Researcher: The target is a bacterial ester cyclase: MTTEINKAKMYRFVEFINTADERLSKELISEDAIFYAPTSPDLIKGPAGYISIIELMRSGFPDVQWLLEEMVAEGNTVAARFVLEGTHQGVFFGIAPTGKKIKVQALNFYYFLNGKIIKEYGQPDLLGLLHQIGATSV

The starting design is an 88-residue minibinder: NALASLPGESPPDKQARLTSRYDFLEVLYVAAKIMVLDTDDPAEGERIIAEFQRQVRKDFKGDPKAAYLLELFVAQIRKEAAEKARRS

The predicted pose of the binder on its target:
Amino acid sequence: MTTEINKAKMYRFVEFINTADERLSKELISEDAIFYAPTSPDLIKGPAGYISIIELMRSGFPDVQWLLEEMVAEGNTVAARFVLEGTHQGVFFGIAPTGKKIKVQALNFYYFLNGKIIKEYGQPDLLGLLHQIGATSV
Amino acid sequence: NALASLPGESPPDKQARLTSRYDFLEVLYVAAKIMVLDTDDPAEGERIIAEFQRQVRKDFKGDPKAAYLLELFVAQIRKEAAEKARRS
């Protein structure tokens, strides 16, 4: 069934995002895929585009891991809740490494066509992340 | 122009993207504030604010709501920096 196939692909997608494996990116992501990342005014495209999103996180958090906590599938859509964990060991949004550990959530929608991801809306808790490394009351 | 549609973008996709961009503007504000409040040097604080303004004006060019929010955010950063300085 389509939803079960898409959910199974999400487990391989978790392997991809936690390794940045180029072969998995091309297996799972359409060359025509588009990603709406809040960090970019422009569309991020294709397997290489998604790897760039992963590498942004790794630049500040080299040990970052995405933990898939739950997902719901309907039609060609999967909604997934991730927990992100890592240690602030690189410059992130101008903030020098603090050595602090972070644990935040991301809520993402994935859209499938012909067994590959063609679109994602992602909402990582970047404010929560900044509060955890900055300890600010904002 | 930050309000322009992207190639092939549907109206619902555009709305979702713009909403996320305003959320990211708040992320930039919080990061700038953290950096300003981390330094005791007022000149360094103003350099950080100037860079924050430059980035927002570039990334949100042509968006009057973002320009307005930027003014409010800069004022808030300066207010909190002044409050920290009085406590020191």

How does it sit on the target?

Modeller: Every structure and outcome here is computed, and none has been measured. The binder docks mainly through helix 1. At one end, its Asp13 forms a salt bridge with target Lys119 and a hydrogen bond to Tyr121. Midway, binder Arg21 and Phe24 meet the target loop spanning Pro38 to Pro41. Farther along, binder Val27, Val30 and Ile34 lie against the target helix bearing Leu126, Leu127 and Leu130.

Researcher: Binder Glu9, in the loop before helix 1, only grazes target Tyr36. I only have budget for mutants that improve binding. Does E9M qualify?

Modeller: It doesn't; predicted binding goes down sharply. Methionine settles against target Tyr111, Ile118 and Lys119, and binder Arg17 trades contact with target Tyr36 for a hydrogen bond to the Ser40 backbone. Binder Leu6 leaves target Leu43, and binder Asp13 loses its salt bridge. The new packing may pull this end out of position.

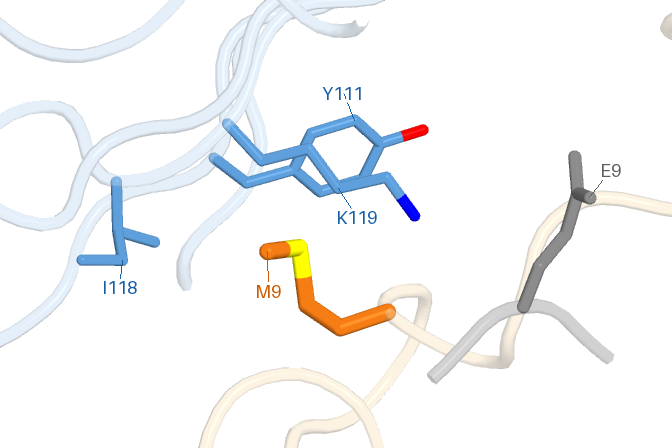
E9M, with the old binder laid onto the new pose, showing the old side chain in gray, the new in orange, and target Tyr111, Ile118 and Lys119 in blue. Dashes in these pictures mark polar contacts in a single prediction; the text follows the consensus of the predictions, so the two can differ.

Researcher: Binder Ala31, in helix 1, brushes target Phe93, Ile95 and Leu130. With A31L, is binding tightened or loosened?

Modeller: Greatly loosened, by the look of the prediction. The mutant has no reliable docked arrangement, so there are no new contacts to read. The surroundings are hydrophobic, but probably too cramped for leucine.

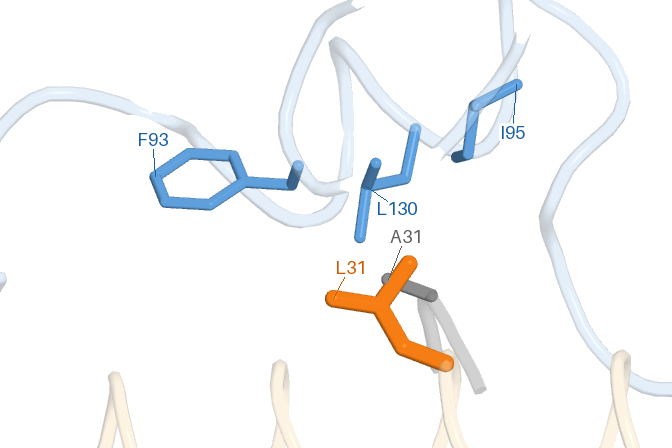
A31L beside target Phe93, Ile95 and Leu130.

Researcher: Arg17, in the binder's helix 1, rests on target Tyr36. Is R17Y an upgrade?

Modeller: No, a predicted downgrade. Tyrosine keeps that contact and hydrogen-bonds to the target backbone at Ser40 and Pro41. Binder Ala31 gains contact with target Leu130, while binder Leu6 loses target Leu43. The contacts don't clearly explain the drop, though arginine's charge or flexibility may matter.

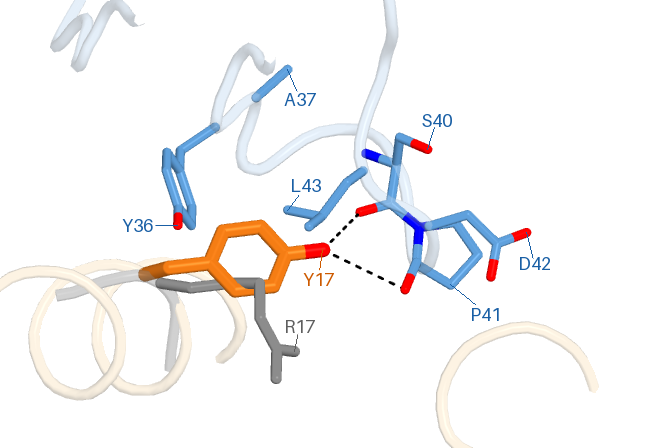
R17Y with target Tyr36, Ser40, Pro41 and their neighbors.

Researcher: Binder Pro12, early in helix 1, has no lasting contact with the target. Does P12V do anything to binding at all?

Modeller: Not really, it's predicted to be neutral. Valine doesn't engage the target either. Elsewhere, binder Ala31 and Met35 pick up target Leu130 and Ile95 respectively, and binder Asp13 loses its packing against target Tyr121, with little apparent net effect.

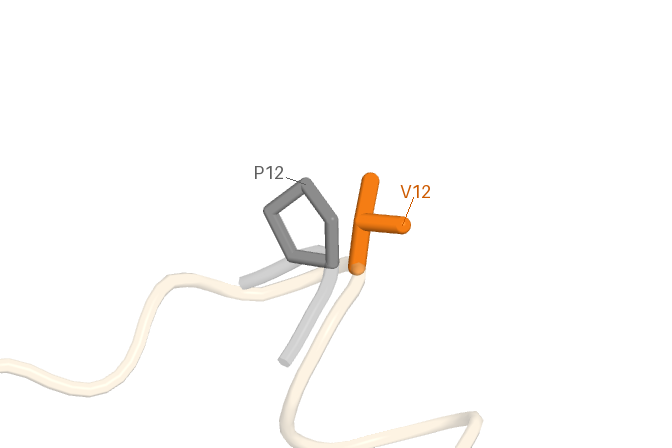
P12V, with no target residue near enough to draw.

Researcher: Binder Met35, late in helix 1, lies against target Gly94. Up, down, or flat: how does M35R affect binding?

Modeller: Up, in the prediction, so M35R joins the parent sequence. Arginine contacts target Gly94 and Ile95 and hydrogen-bonds to the Gly94 backbone. Its long stem probably preserves the packing while its tip satisfies an exposed carbonyl in that loop.

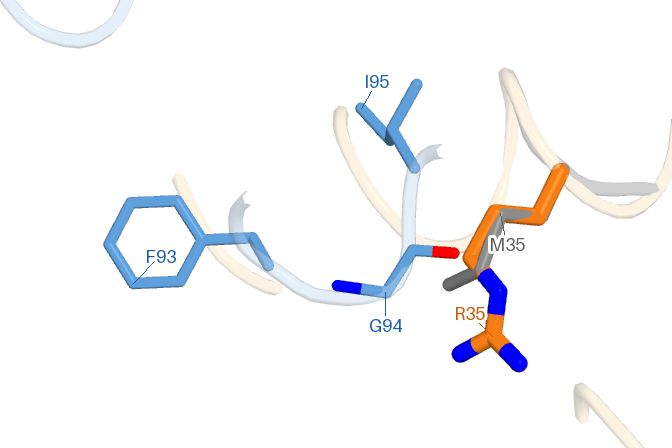
M35R beside target Phe93, Gly94 and Ile95.

Researcher: In this parent sequence, binder Ser20 in helix 1 only skims target Pro38 and Gln123. Does S20A qualify for my budget?

Modeller: It doesn't; predicted binding is flat, and serine stays. Alanine sits against target Pro38, and the result suggests that the serine hydroxyl contributes little here.

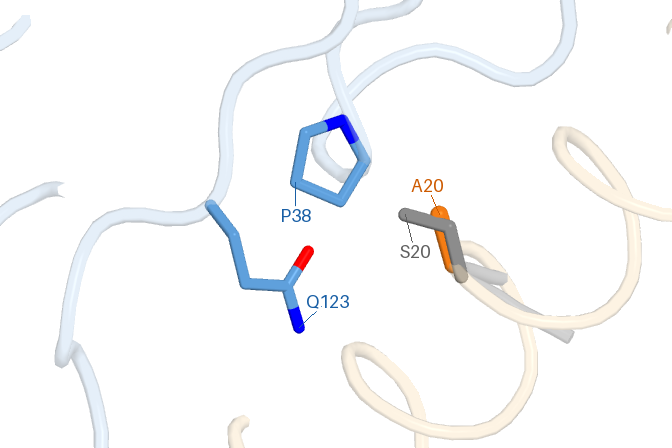
S20A with target Pro38 and Gln123.

Researcher: Asp59, in the binder's helix 2, hardly reaches target Pro41. With D59L, is binding tightened or loosened?

Modeller: Tightened, as modelled, and D59L is carried forward with M35R. Leucine presses against target Pro41, whose nonpolar ring likely suits it better than a carboxylate. Binder Ala16 and Ser20 gain target Tyr36 and Ala37 respectively. Binder Arg21 moves its hydrogen bond from the backbone of target Pro38 to that of Pro41 and leaves Ser40, while binder Leu6 leaves target Leu43.

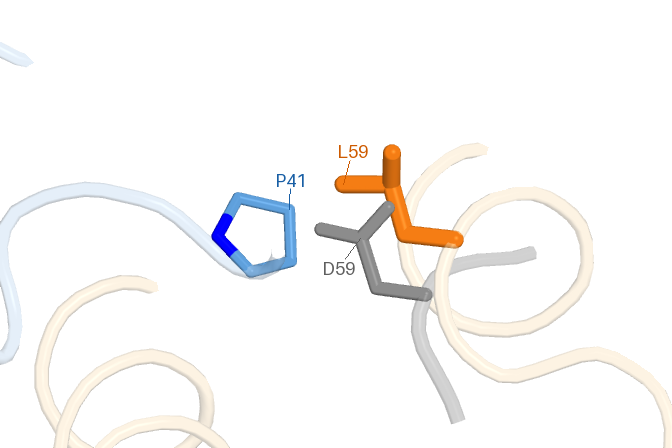
D59L beside target Pro41.

Researcher: Back in helix 1, binder Ala31 now rests on target Phe93. Is A31H an upgrade?

Modeller: No, a large predicted downgrade, with no dependable placement on the target. Histidine and leucine differ in polarity but both outsize alanine, so lack of room is the likeliest shared cause.

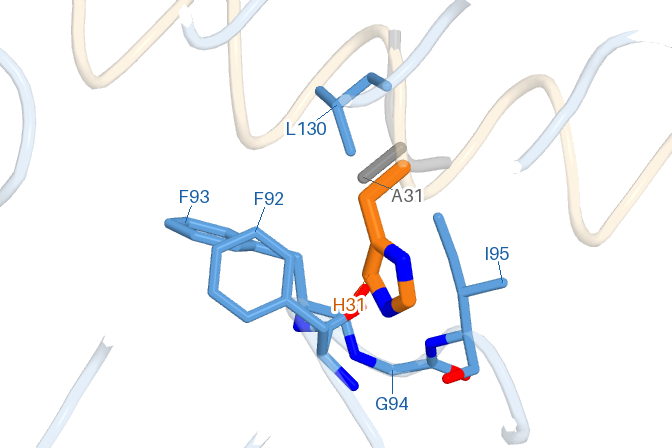
A31H laid onto the earlier design's pose, with target Phe92, Phe93, Gly94, Ile95 and Leu130.

Researcher: Binder Glu26, midway along helix 1, leans on target Leu127. Does E26L do anything to binding?

Modeller: Not really, it's neutral in the prediction, so glutamate stays. Leucine touches the same target residue and nothing more. Glutamate's carbon stem may already supply what packing is available.

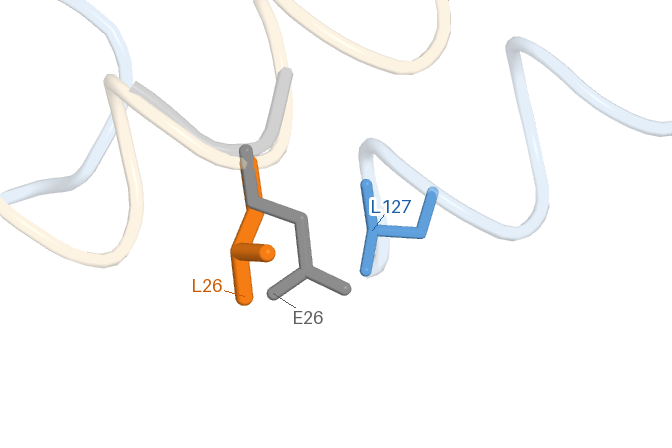
E26L beside target Leu127.

Researcher: Binder Ser20 now touches target Ala37 and hydrogen-bonds to its backbone. Up, down, or flat for S20I?

Modeller: Flat, as computed. Isoleucine gives up the hydrogen bond and spreads over target Tyr36, Ala37 and Pro38. Since alanine is also neutral, this position seems tolerant, with neither the hydroxyl nor extra bulk deciding much.

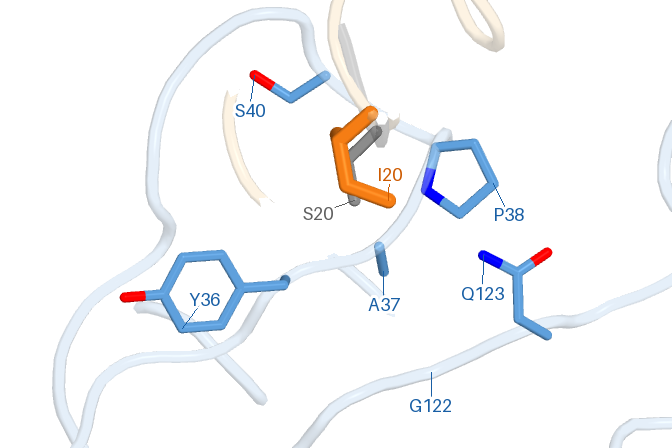
S20I with target Tyr36, Ala37, Pro38 and surrounding residues.

Researcher: Ala16, in the binder's helix 1, nestles against target Tyr36 and Tyr121. Does A16I earn a place in my budget?

Modeller: It doesn't; predicted binding goes down. Isoleucine meets the same tyrosines, but binder Asp13 loses its salt bridge to target Lys119, and binder Ser20 its packing against target Ala37. The branched side chain may wedge the helix away.

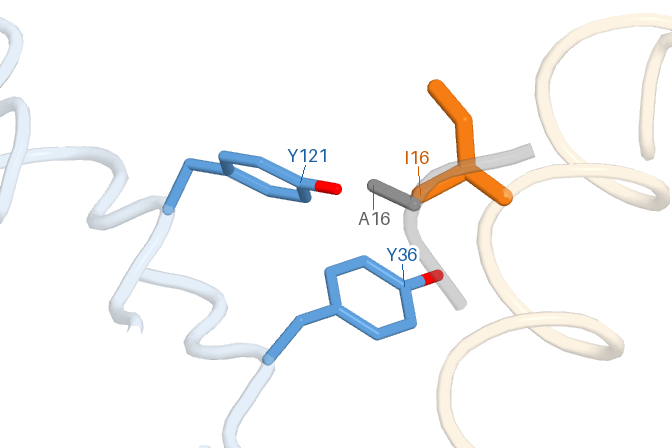
A16I with target Tyr36 and Tyr121.

Researcher: Binder Leu69, in helix 3, makes no consistent target contact. With L69A, is binding tightened or loosened?

Modeller: Seemingly neither, going by the prediction. Alanine also stays clear of the target, which probably explains the indifference, although binder Ser20 loses its packing against target Ala37.

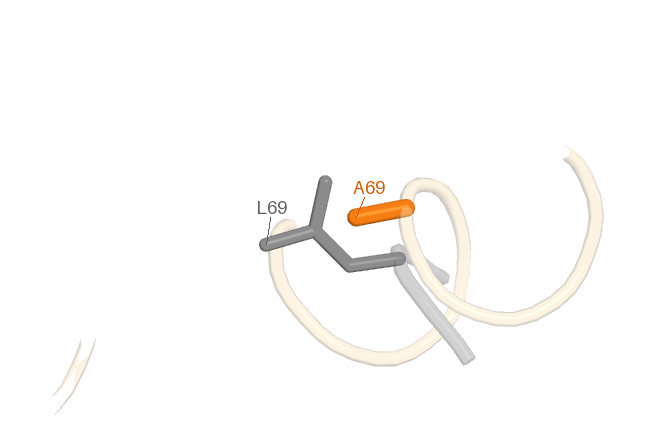
L69A, with no target residue close enough to show.

Researcher: Binder Arg35 touches target Gly94 and Ile95 and hydrogen-bonds to the Gly94 backbone. Is R35H an upgrade?

Modeller: No, it's predicted to be a steep downgrade. No trustworthy docked structure emerges, so the reason is tentative: histidine's shorter, stiffer side chain may be unable to pack and reach that backbone as arginine does.

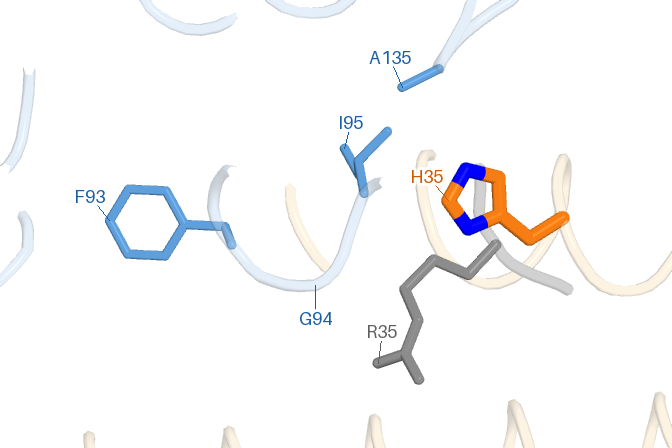
R35H with target Phe93, Gly94, Ile95 and Ala135.

Researcher: Binder Asp13, in helix 1, touches target Tyr36, pairs with Lys119 and hydrogen-bonds to Tyr121. Does D13Y do anything to binding?

Modeller: Yes, it greatly weakens predicted binding. Tyrosine merely brushes target Tyr36 and Lys119. Binder Val27 gains target Leu127, but binder Ala16 and Ser20 lose their packing against target Tyr36 and Ala37. A bulky neutral ring apparently cannot replace a compact carboxylate serving both polar partners.

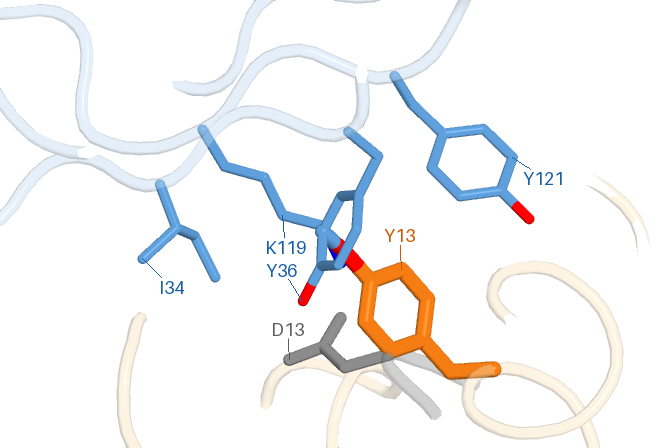
D13Y with target Ile34, Tyr36, Lys119 and Tyr121.

Researcher: Take binder Arg35 again, with its hold on target Gly94 and Ile95. Up, down, or flat for R35L?

Modeller: Far down, in the prediction. Leucine touches both residues but cannot make the side-chain hydrogen bond. Binder Val27, Ala16 and Ser20 change contacts just as with D13Y. Methionine also trails arginine here, which suggests that packing alone is not enough to match it.

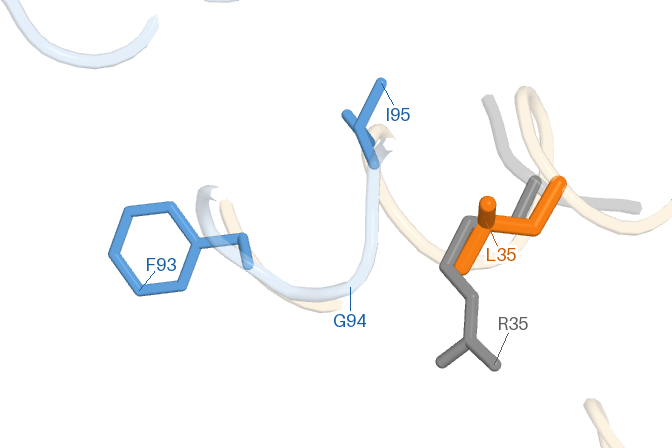
R35L beside target Phe93, Gly94 and Ile95.

Researcher: Phe60, in the binder's helix 2, makes only glancing contact with target Pro41. Does F60Y qualify for my budget?

Modeller: It qualifies; predicted binding goes up by a lot, and the edit enters the parent sequence. Tyrosine rests against target Pro41, and aromatic rings often pair well with proline. Its hydroxyl shows no hydrogen bond to the target, so the contacts don't fully explain so large a gain.

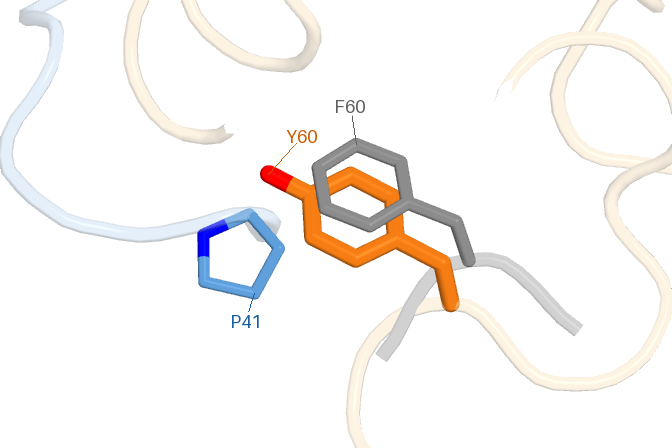
F60Y beside target Pro41.

Researcher: Which design comes out best overall?

Modeller: M35R+D59L+F60Y, which has a confidently modelled interface and is predicted to bind far better than the start: NALASLPGESPPDKQARLTSRYDFLEVLYVAAKIRVLDTDDPAEGERIIAEFQRQVRKLYKGDPKAAYLLELFVAQIRKEAAEKARRS

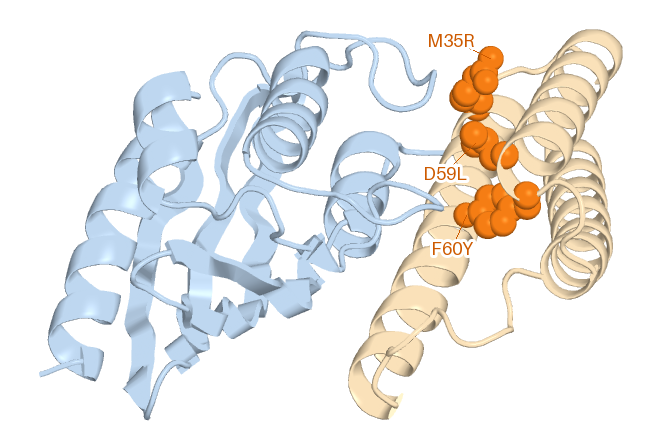
The whole final complex, target in pale blue and binder in pale orange, with the side chains changed by M35R+D59L+F60Y as orange spheres.

Researcher: What does this target want from a binder?

Modeller: The predictions favor a helix with a polar anchor at each end: binder Asp13 for target Lys119 and Tyr121, and binder Arg35 for the backbone of target Gly94. Between them, binder Phe24, Val27, Leu28, Val30 and Ile34 cover the hydrophobic surface around target Phe93, Ile95, Leu126, Leu127 and Leu130, and binder Arg21 pairs with target Asp42, though no mutant tests those positions. From helix 2, leucine at 59 and tyrosine at 60 are favored against target Pro41.

They also favor keeping small alanines at binder positions 16 and 31, arginine over tyrosine at 17, and glutamate over methionine at 9. Binder positions 12, 20, 26 and 69 accept the substitutions tried without benefit. The changes to avoid are added bulk where helix 1 lies close to the target, and hydrophobic contact that comes at the cost of either polar anchor.